# Substitutions in a nanobody against a Streptomyces SRPBCC protein

The starting design is a 117-residue nanobody (VHH) that has no reliably modelled position on its target, an SRPBCC family protein from Streptomyces. Every structure and effect described here comes from computation, and none has been measured.

Target sequence: MSDTISSETTPAQSGHRPPPSVLAHFPDLEGKHAKLWQRVRRSTFLPGADRLQVWEAATRLDGINAELAPVMRMTVPRAMRGDRPSLADVPLAEPLGRSWILLGRILPYDYDDVTIAEREEGHRFLEVSRMSSAHAWIHERTVDDRPGGAVLTDQLTYLLKPHLRPITPLYRRTVEQLFAHRHRRVARRFARLAPRPAD

Starting design: QVQLVESGGGLVQSGDSLRLSCTASGRLFSDDPMGWYRQAPGKRRELVADILTPDLIEYADSVKGRFTISRDNTKDTVYLQMNSLKPEDTAVYYCNAENTRIYRFYWGKGTQVTVSS

This is the structural model for those sequences.
């Protein structure tokens, strides 16, 4: 059964305290109330896509920036400046440096102090980072096989700094819209690359 | 394709100043990052300073207040003014650039800076 591009967003939620193994990366946050933790999740089925090709695009910084374009660009963290930098190739549990988030190409808006805590090659990474806007930014990205293609899933769990808590719904909507945009970009890319029938 | 040529290194005394320059040949845009890294013997290469956008500059904590990075886009040249040099600043200094449209990184061959006590 051939499917069209489809996507599913879980409604925005609060009260999603990360499990203890993830919180171990944020010892200063163990006392924070569960209701302060926000979660956004989006899954998108990519008809005809090869899981490993999606994984490569979803972990290379040029692929991530292609997802963000043209609205945003992230700078390459100083520890990743080499040929074809990829989150698939970095050491685990080690800060990689700030990735600045730029509106368009030049206006710094935020930064992501990137750390990859866990990785399952070809399938999953878990980022546990701090941002200028958030005490914790936990990003799980997975790529899974499904009959007829692959599924890209992003789950964000984050805790805003106190001065931004009054705009929690706006911030959450912005995150939802950003990942909807990113998933549309990936879906369009892999629709153009639809694989030839198996010989 | 971009080639980077550093100059300005040398042997100086503690407390002295040096100015490094790095000229890019090839096509870089004014919003493409350029910067400086250094590597002392037996140590990993580390950031010294970079210009990530025209308005966004990063410095290593160890050089803040002593080093200043600047850029002349009409000459595709980045400079590193190094003041109050310390023996700990002794290293090979490498110029770096990124073409952000194709995500290619370029490195110079480096210039030696030696600071004697």
């Amino acid at each position: 059964m051939s499917d069209t591009i489809s996507s599913e967003t879980t409604p925005a939620q609060s009260g999603h305290r990360p499990p203890p193994s993830v919180l171990a990366h944020f010892p200063d946050l163990e006392g924070k109330h569960a209701k302060l933790w926000q979660r956004v999740r989006r899954s998108t089925f990519l008809p005809g896509a090869d899981r490993l090709q999606v994984w490569e695009a979803a972990t290379r910084l040029d692929g991530i920036n292609a997802e963000l374009a043209p609205v945003m660009r992230m700078t390459v963290p100083r520890a990743m400046r080499g040929d074809r930098p990829s989150l698939a190739d970095v050491p685990l549990a080690e800060p990689l440096g700030r990735s600045w988030i730029l509106l368009g190409r030049i206006l710094p808006y935020d930064y992501d102090d990137v750390t990859i805590a866990e990785r399952e090659e070809g399938h999953r990474f878990l980022e546990v980072s701090r941002m200028s806007s958030a005490h914790a930014w936990i990003h799980e990205r997975t790529v899974d096989d499904r009959p007829g293609g692959a599924v890209l899933t992003d789950q964000l769990t984050y805790l805003l700094k106190p001065h931004l808590r009054p705009i929690t719904p706006l911030y959450r909507r912005t995150v939802e819209q950003l990942f909807a945009h990113r998933h549309r970009r990936v879906a369009r890319r892999f629709a153009r690359l639809a694989p030839r029938p198996a010989d | 394709q971009v080639q980077l040529v550093e100059s300005g290194g040398g042997l100086v005394q503690s407390g002295d100043s040096l100015r490094l320059s790095c000229t890019a040949s090839g096509r870089l845009f004014s919003d493409d990052p350029m910067g400086w890294y250094r590597q002392a013997p037996g140590k990993r290469r580390e950031l010294v300073a970079d210009i990530l956008t025209p308005d966004l500059i990063e410095y290593a904590d160890s050089v803040k207040g002593r080093f200043t990075i600047s850029r002349d886009n009409t000459k595709d040249t980045v400079y590193l003014q190094m003041n109050s040099l310390k023996p700990e600043d002794t290293a090979v200094y490498y110029c770096n650039a990124e073409n952000t449209r194709i995500y290619r990184f370029y490195w110079g061959k480096g210039t030696q800076v030696t600071v004697s006590s």

Residues are numbered sequentially along each chain, not by an antibody scheme. Each mutant is built on, and compared with, the working design: the best one so far, initially the starting design.

## L52E + N96E

Carrying L52E + N96E, the binder is predicted to bind less well than the working design. A hydrophobic leucine in CDR2 and a neutral asparagine in CDR3 both become negatively charged. Neither design docks convincingly, so the loss cannot be traced to a contact.

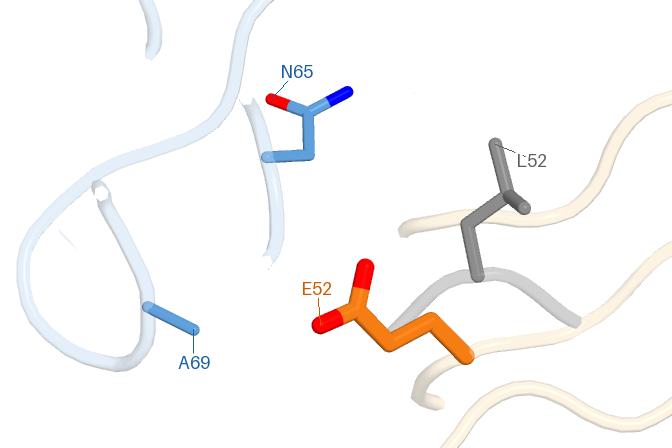
An overlay at L52E near target Asn65 and Ala69, with the old side chain gray, the new one orange and target residues blue. The close-ups each come from a single predicted structure, whose polar contacts are dashed; a bond that most other predictions lack is treated as absent in the text.

## R101E

The R101E mutant is probably a worse binder, according to the prediction. This CDR3 charge reversal might seem suited to an arginine-rich target, but the placement stays uncertain. Opposite overall charge does not by itself define a binding site.

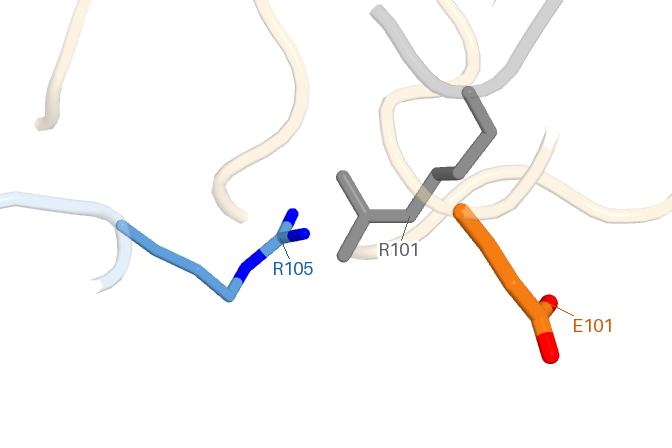
R101E beside target Arg105.

## T53S + T100K + R101E

The computed interaction between the target and the T53S + T100K + R101E mutant suffers. CDR2 loses a methyl group, while a lysine accompanies the charge reversal in CDR3. No clear pose emerges, and the lysine and serine together do not rescue R101E.

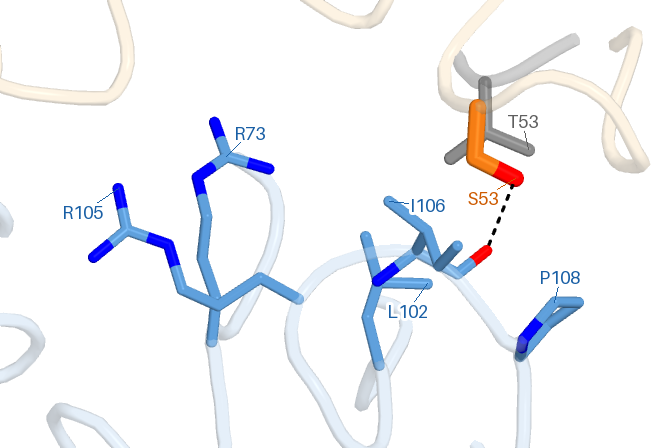
T53S with target Arg73, Leu102, Arg105, Ile106 and Pro108.

## L56E + Y103F + R104K

With L56E + Y103F + R104K, predicted binding is impaired. The two CDR3 substitutions are conservative, whereas the one in CDR2 trades a hydrocarbon side chain for a charge. Without a dependable pose, their effects cannot be separated.

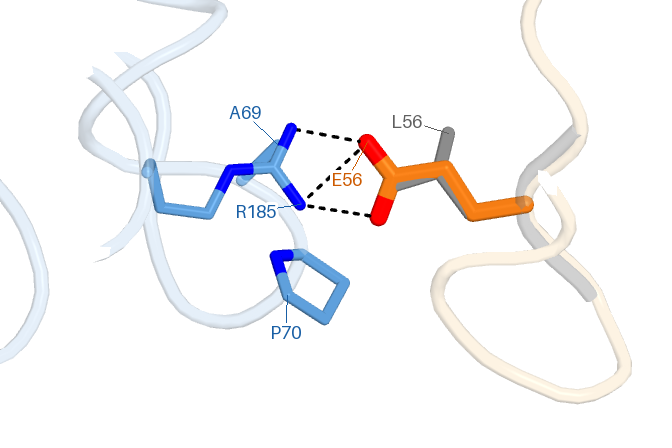
An overlay at L56E with target Ala69, Pro70 and Arg185.

## D31E + D32E + L56Y

D31E + D32E + L56Y is expected to give a worse binder. Two CDR1 acids lengthen by one carbon each and a CDR2 leucine becomes aromatic. The binder still finds no definite site, so contacts offer no explanation.

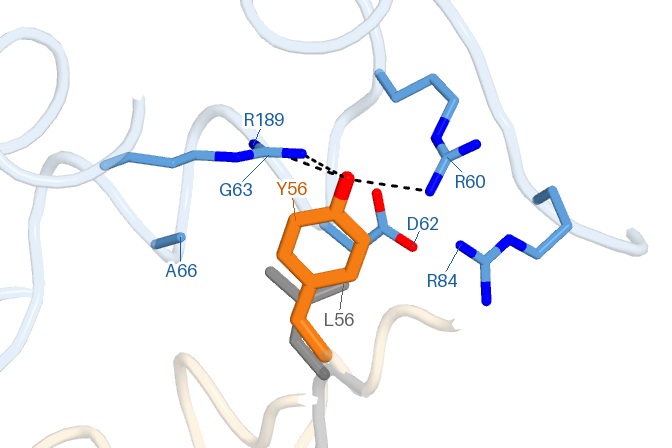
An overlay at L56Y with target residues including Arg60, Asp62, Arg84 and Arg189.

## D31R + T100I + F105Y

The modelled interaction suffers with D31R + T100I + F105Y. A CDR1 charge reverses, and CDR3 loses a hydroxyl at one position while gaining one at another. The pose is again too uncertain to single out a cause.

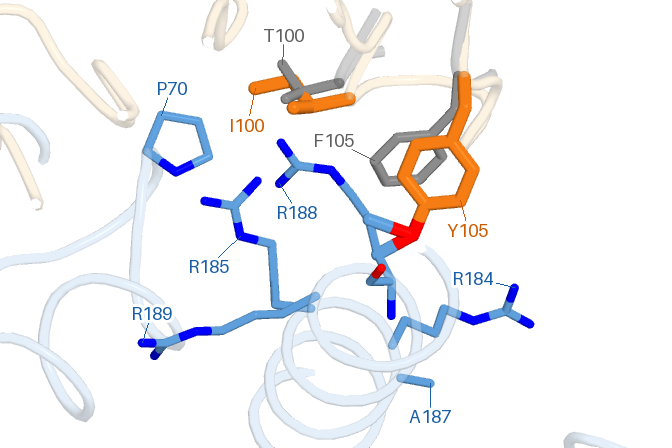
An overlay at F105Y and T100I with target residues including Pro70, Arg184, Arg185 and Arg188.

## Y103N

Carrying Y103N, the binder has weaker predicted binding. A small amide replaces a broad aromatic ring in CDR3. This could remove useful packing surface, although neither design is placed well enough to show it.

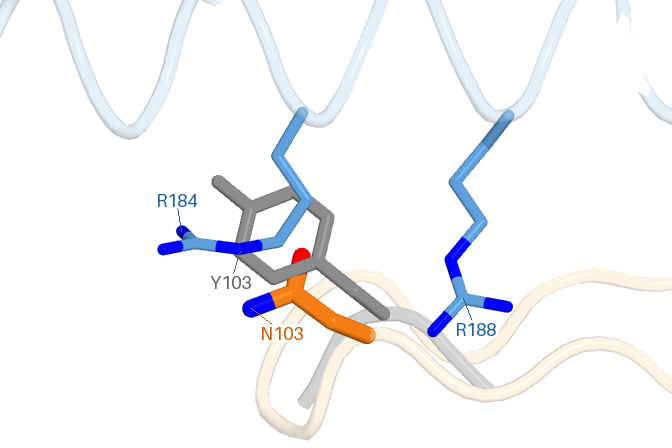
An overlay at Y103N with target Arg184 and Arg188.

## T53S + T100S + R101E

T53S + T100S + R101E probably makes a worse binder in the model. Two binder threonines lose their methyl groups alongside the CDR3 charge reversal, and docking remains unresolved. R101E has now fared poorly alone and in two combinations, which leaves the serines hard to judge.

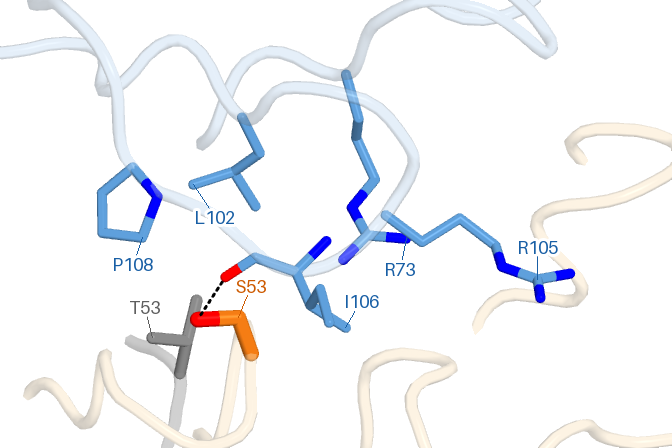
T53S among target Arg73, Leu102, Arg105, Ile106 and Pro108.

## D32T

The predicted interaction of the D32T mutant with the target suffers. CDR1 exchanges a negative charge for a neutral, branched side chain. With no settled pose before or after, the reason is unknown.

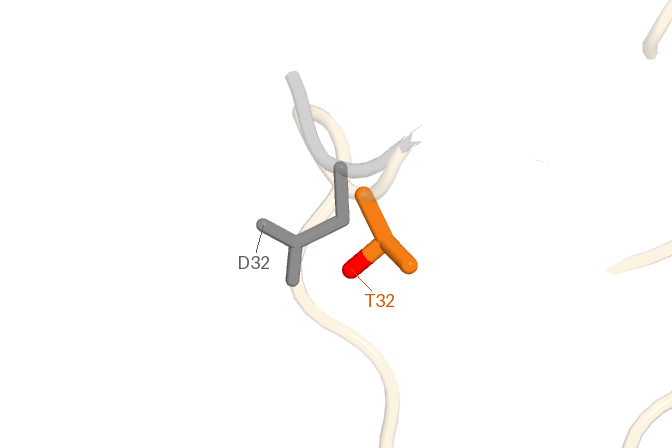
An overlay at D32T, with no target residue close enough to draw.

## Y59R

Carrying Y59R, the binder is improved in predicted binding, and this mutant becomes the working design. The complex now has a credible pose, yet the new CDR2 arginine makes no consistent contact with the target. Its effect may be indirect, perhaps through the conformation of CDR2, but the contacts do not explain it.

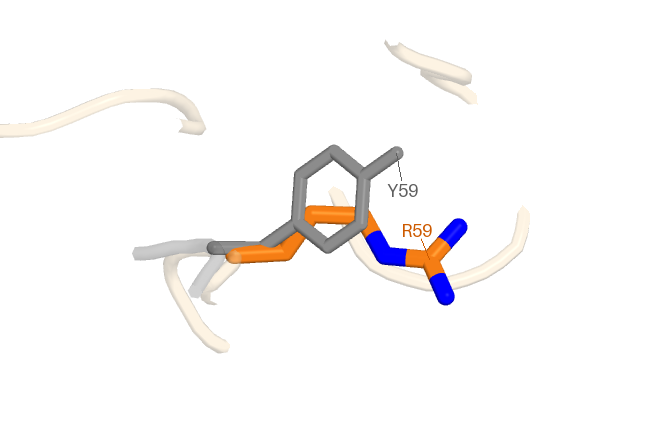
Y59R, with no target residue close enough to draw.

## E58T + R101T

E58T + R101T is expected to be a worse binder than the working design, which now includes Y59R. Binder Glu58 in CDR2 forms a salt bridge with target Arg78 and a hydrogen bond to target Trp100, while binder Arg101 lies near the like-charged target Arg105.

The mutant has no reliable pose. A short, neutral threonine cannot make the salt bridge, which may outweigh any relief of repulsion. However, every earlier replacement of Arg101 also fared worse, so either substitution could contribute.

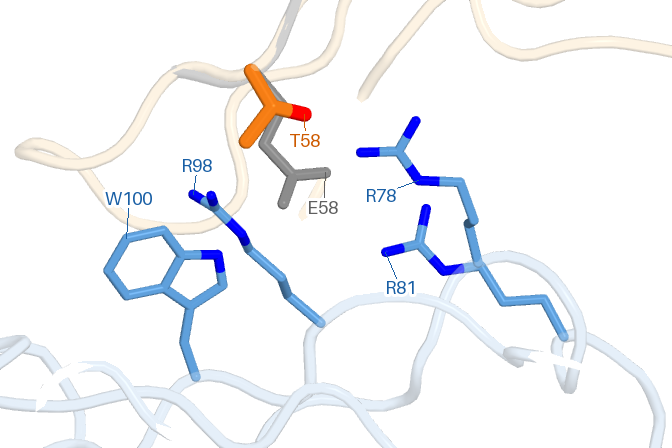
An overlay at E58T with target Arg78, Arg81, Arg98 and Trp100.

## L56A + F105Y

The computed interaction suffers greatly with L56A + F105Y. In the working design, binder Leu56 rests against target Trp100 on a strand, and binder Phe105 lies against target Val76, Arg81 and Gly82 in a loop.

The mutant loses its defined placement. Alanine offers much less surface to the tryptophan, and the tyrosine hydroxyl may crowd the loop or lack a partner. Both are plausible causes, and neither is isolated.

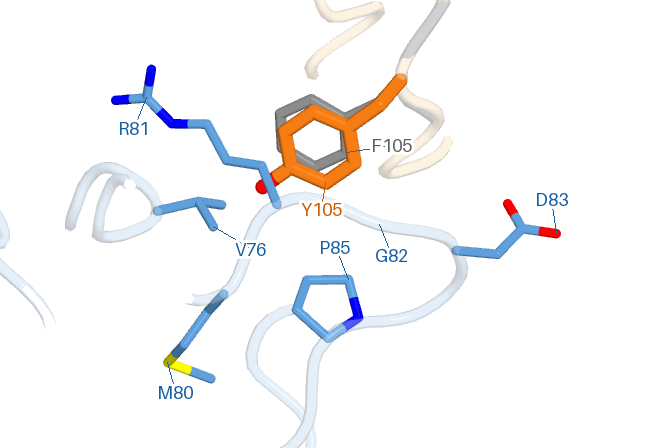
An overlay at F105Y with target residues including Val76, Arg81, Gly82 and Pro85.

## T53V + E98I

Carrying T53V + E98I, the binder is predicted to bind better, and both substitutions pass into the working design. In CDR2, Thr53 contacts target Leu102 and Ile106; the similarly shaped Val53 keeps only Ile106, but offers it a wholly nonpolar surface. In CDR3, Glu98 only grazes target Val76, whereas Ile98 settles against both Val76 and Arg81.

The pose shifts, and binder Asp31 gains a backbone hydrogen bond with target Arg73. Better hydrophobic matching is a reasonable reading, though neither substitution can take the credit alone.

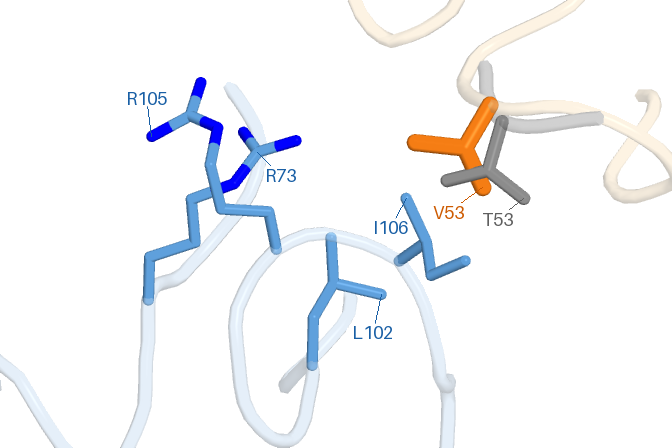
T53V with target Arg73, Leu102, Arg105 and Ile106.

## D50Y

D50Y is predicted to make a far worse binder. Asp50 in CDR2 forms a salt bridge with target Arg81; with tyrosine there, the model no longer places the binder with confidence. In this background, losing the charge pair or accommodating a bulky ring appears costly.

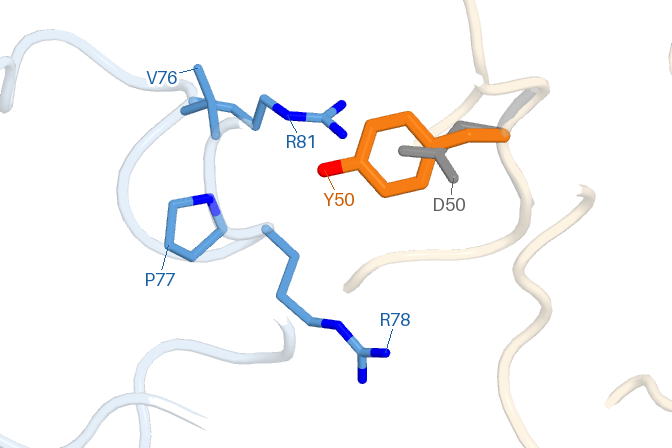
An overlay at D50Y with target Val76, Pro77, Arg78 and Arg81.

## L56Y + T100A + Y103N

The modelled interaction suffers severely with L56Y + T100A + Y103N. Binder Leu56 fits against target Trp100 and Pro108, and binder Thr100 hydrogen-bonds to target Arg105. Binder Tyr103 covers target Asp62, Asn65 and Val76, also hydrogen-bonding to Asn65.

No dependable pose survives. Alanine cannot make the side-chain hydrogen bond, asparagine has less reach than a ring, and tyrosine may fit poorly in the leucine's place. Any of these could account for the loss.

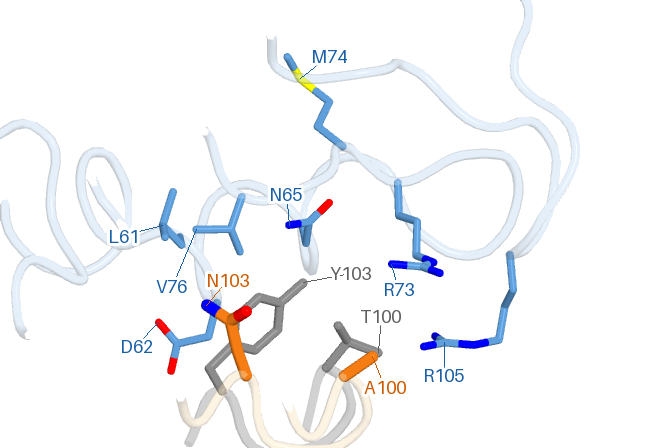
An overlay at Y103N and T100A with target residues including Asp62, Asn65, Val76 and Arg105.

## I98Y + T100D + Y103R

Carrying I98Y + T100D + Y103R, the binder is heavily impaired in predicted binding. These CDR3 substitutions replace the isoleucine against target Val76 and Arg81, the threonine bonded to target Arg105, and the ring against target Asp62, Asn65 and Val76.

On paper, the new aspartate could pair with Arg105 and the new arginine with Asp62, yet the pose becomes uncertain. The geometry may not suit those pairs, or Tyr98 may be too bulky.

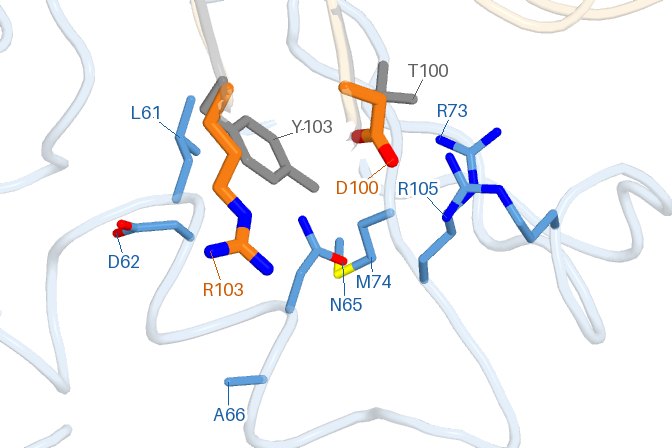
An overlay at Y103R and T100D with target residues including Asp62, Asn65, Arg73 and Arg105.

## D50Y + I98E + Y103H

D50Y + I98E + Y103H is predicted to be a far better binder, and it becomes the working design. Binder Tyr50 lies against target Arg81 in place of the salt bridge, a pairing that suits an aromatic ring and a flat, cationic group. Binder position 98 returns to glutamate, with only marginal contact to target Val76. The smaller His103 keeps target Asp62 but gives up Asn65 and Val76.

Elsewhere, binder Leu52 gains contact with target Thr75 and binder Thr100 with target Arg73, while the backbone hydrogen bond between binder Asp31 and Arg73 disappears.

D50Y alone was strongly unfavorable, so its effect evidently depends on the accompanying substitutions. Removing Ile98 from beside Arg81 may make room for the ring, but the contributions of I98E and Y103H are not separated.

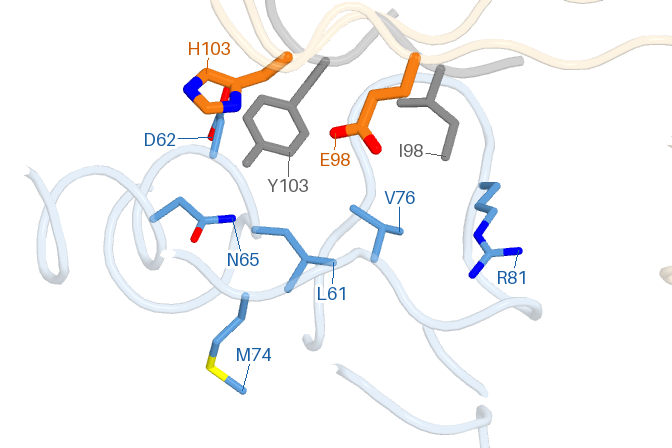
Y103H and I98E with target residues including Asp62, Asn65, Val76 and Arg81.

## The final design

The best design overall differs from the start by D50Y + T53V + Y59R + Y103H. It has a confidently modelled interface and far better predicted binding than the starting design.

Final design: QVQLVESGGGLVQSGDSLRLSCTASGRLFSDDPMGWYRQAPGKRRELVAYILVPDLIERADSVKGRFTISRDNTKDTVYLQMNSLKPEDTAVYYCNAENTRIHRFYWGKGTQVTVSS

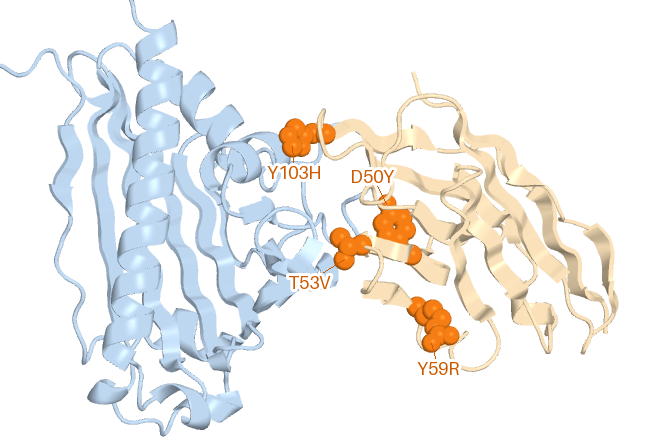
The whole final complex, with the target pale blue, the binder pale orange and the side chains that differ from the start as orange spheres.

## What this target wants from a binder

The predictions favor surrounding the target's loop at Arg81 with aromatic rings and an acid. Binder Tyr50 lies against that arginine, Glu58 now forms its salt bridge there, and Phe105 covers it along with target Val76, Gly82 and Pro85. The framework helps: binder Tyr37 hydrogen-bonds to Arg81 and to the backbone of target Arg78, Leu47 contacts Arg78, and Arg44 pairs with target Glu94.

In CDR2, the predictions favor aliphatic side chains: Leu52 against target Thr75, Val53 against Ile106, and Leu56 against Trp100 and Pro108. Target Arg105 takes a salt bridge from binder Asp31 and a hydrogen bond from binder Thr100. At binder position 103, the favored designs carry a ring against target Asp62. Binder Arg59 is worth keeping despite its lack of steady contacts, as is Arg101 despite the like charge beside it.

The predictions discourage replacing binder Leu56, Glu58, Thr100 or Phe105, although all were changed only in combinations. They also discourage adding acids merely because the target is rich in arginine, and introducing Tyr50 on its own: that ring is favored only in the company of Glu98 and His103.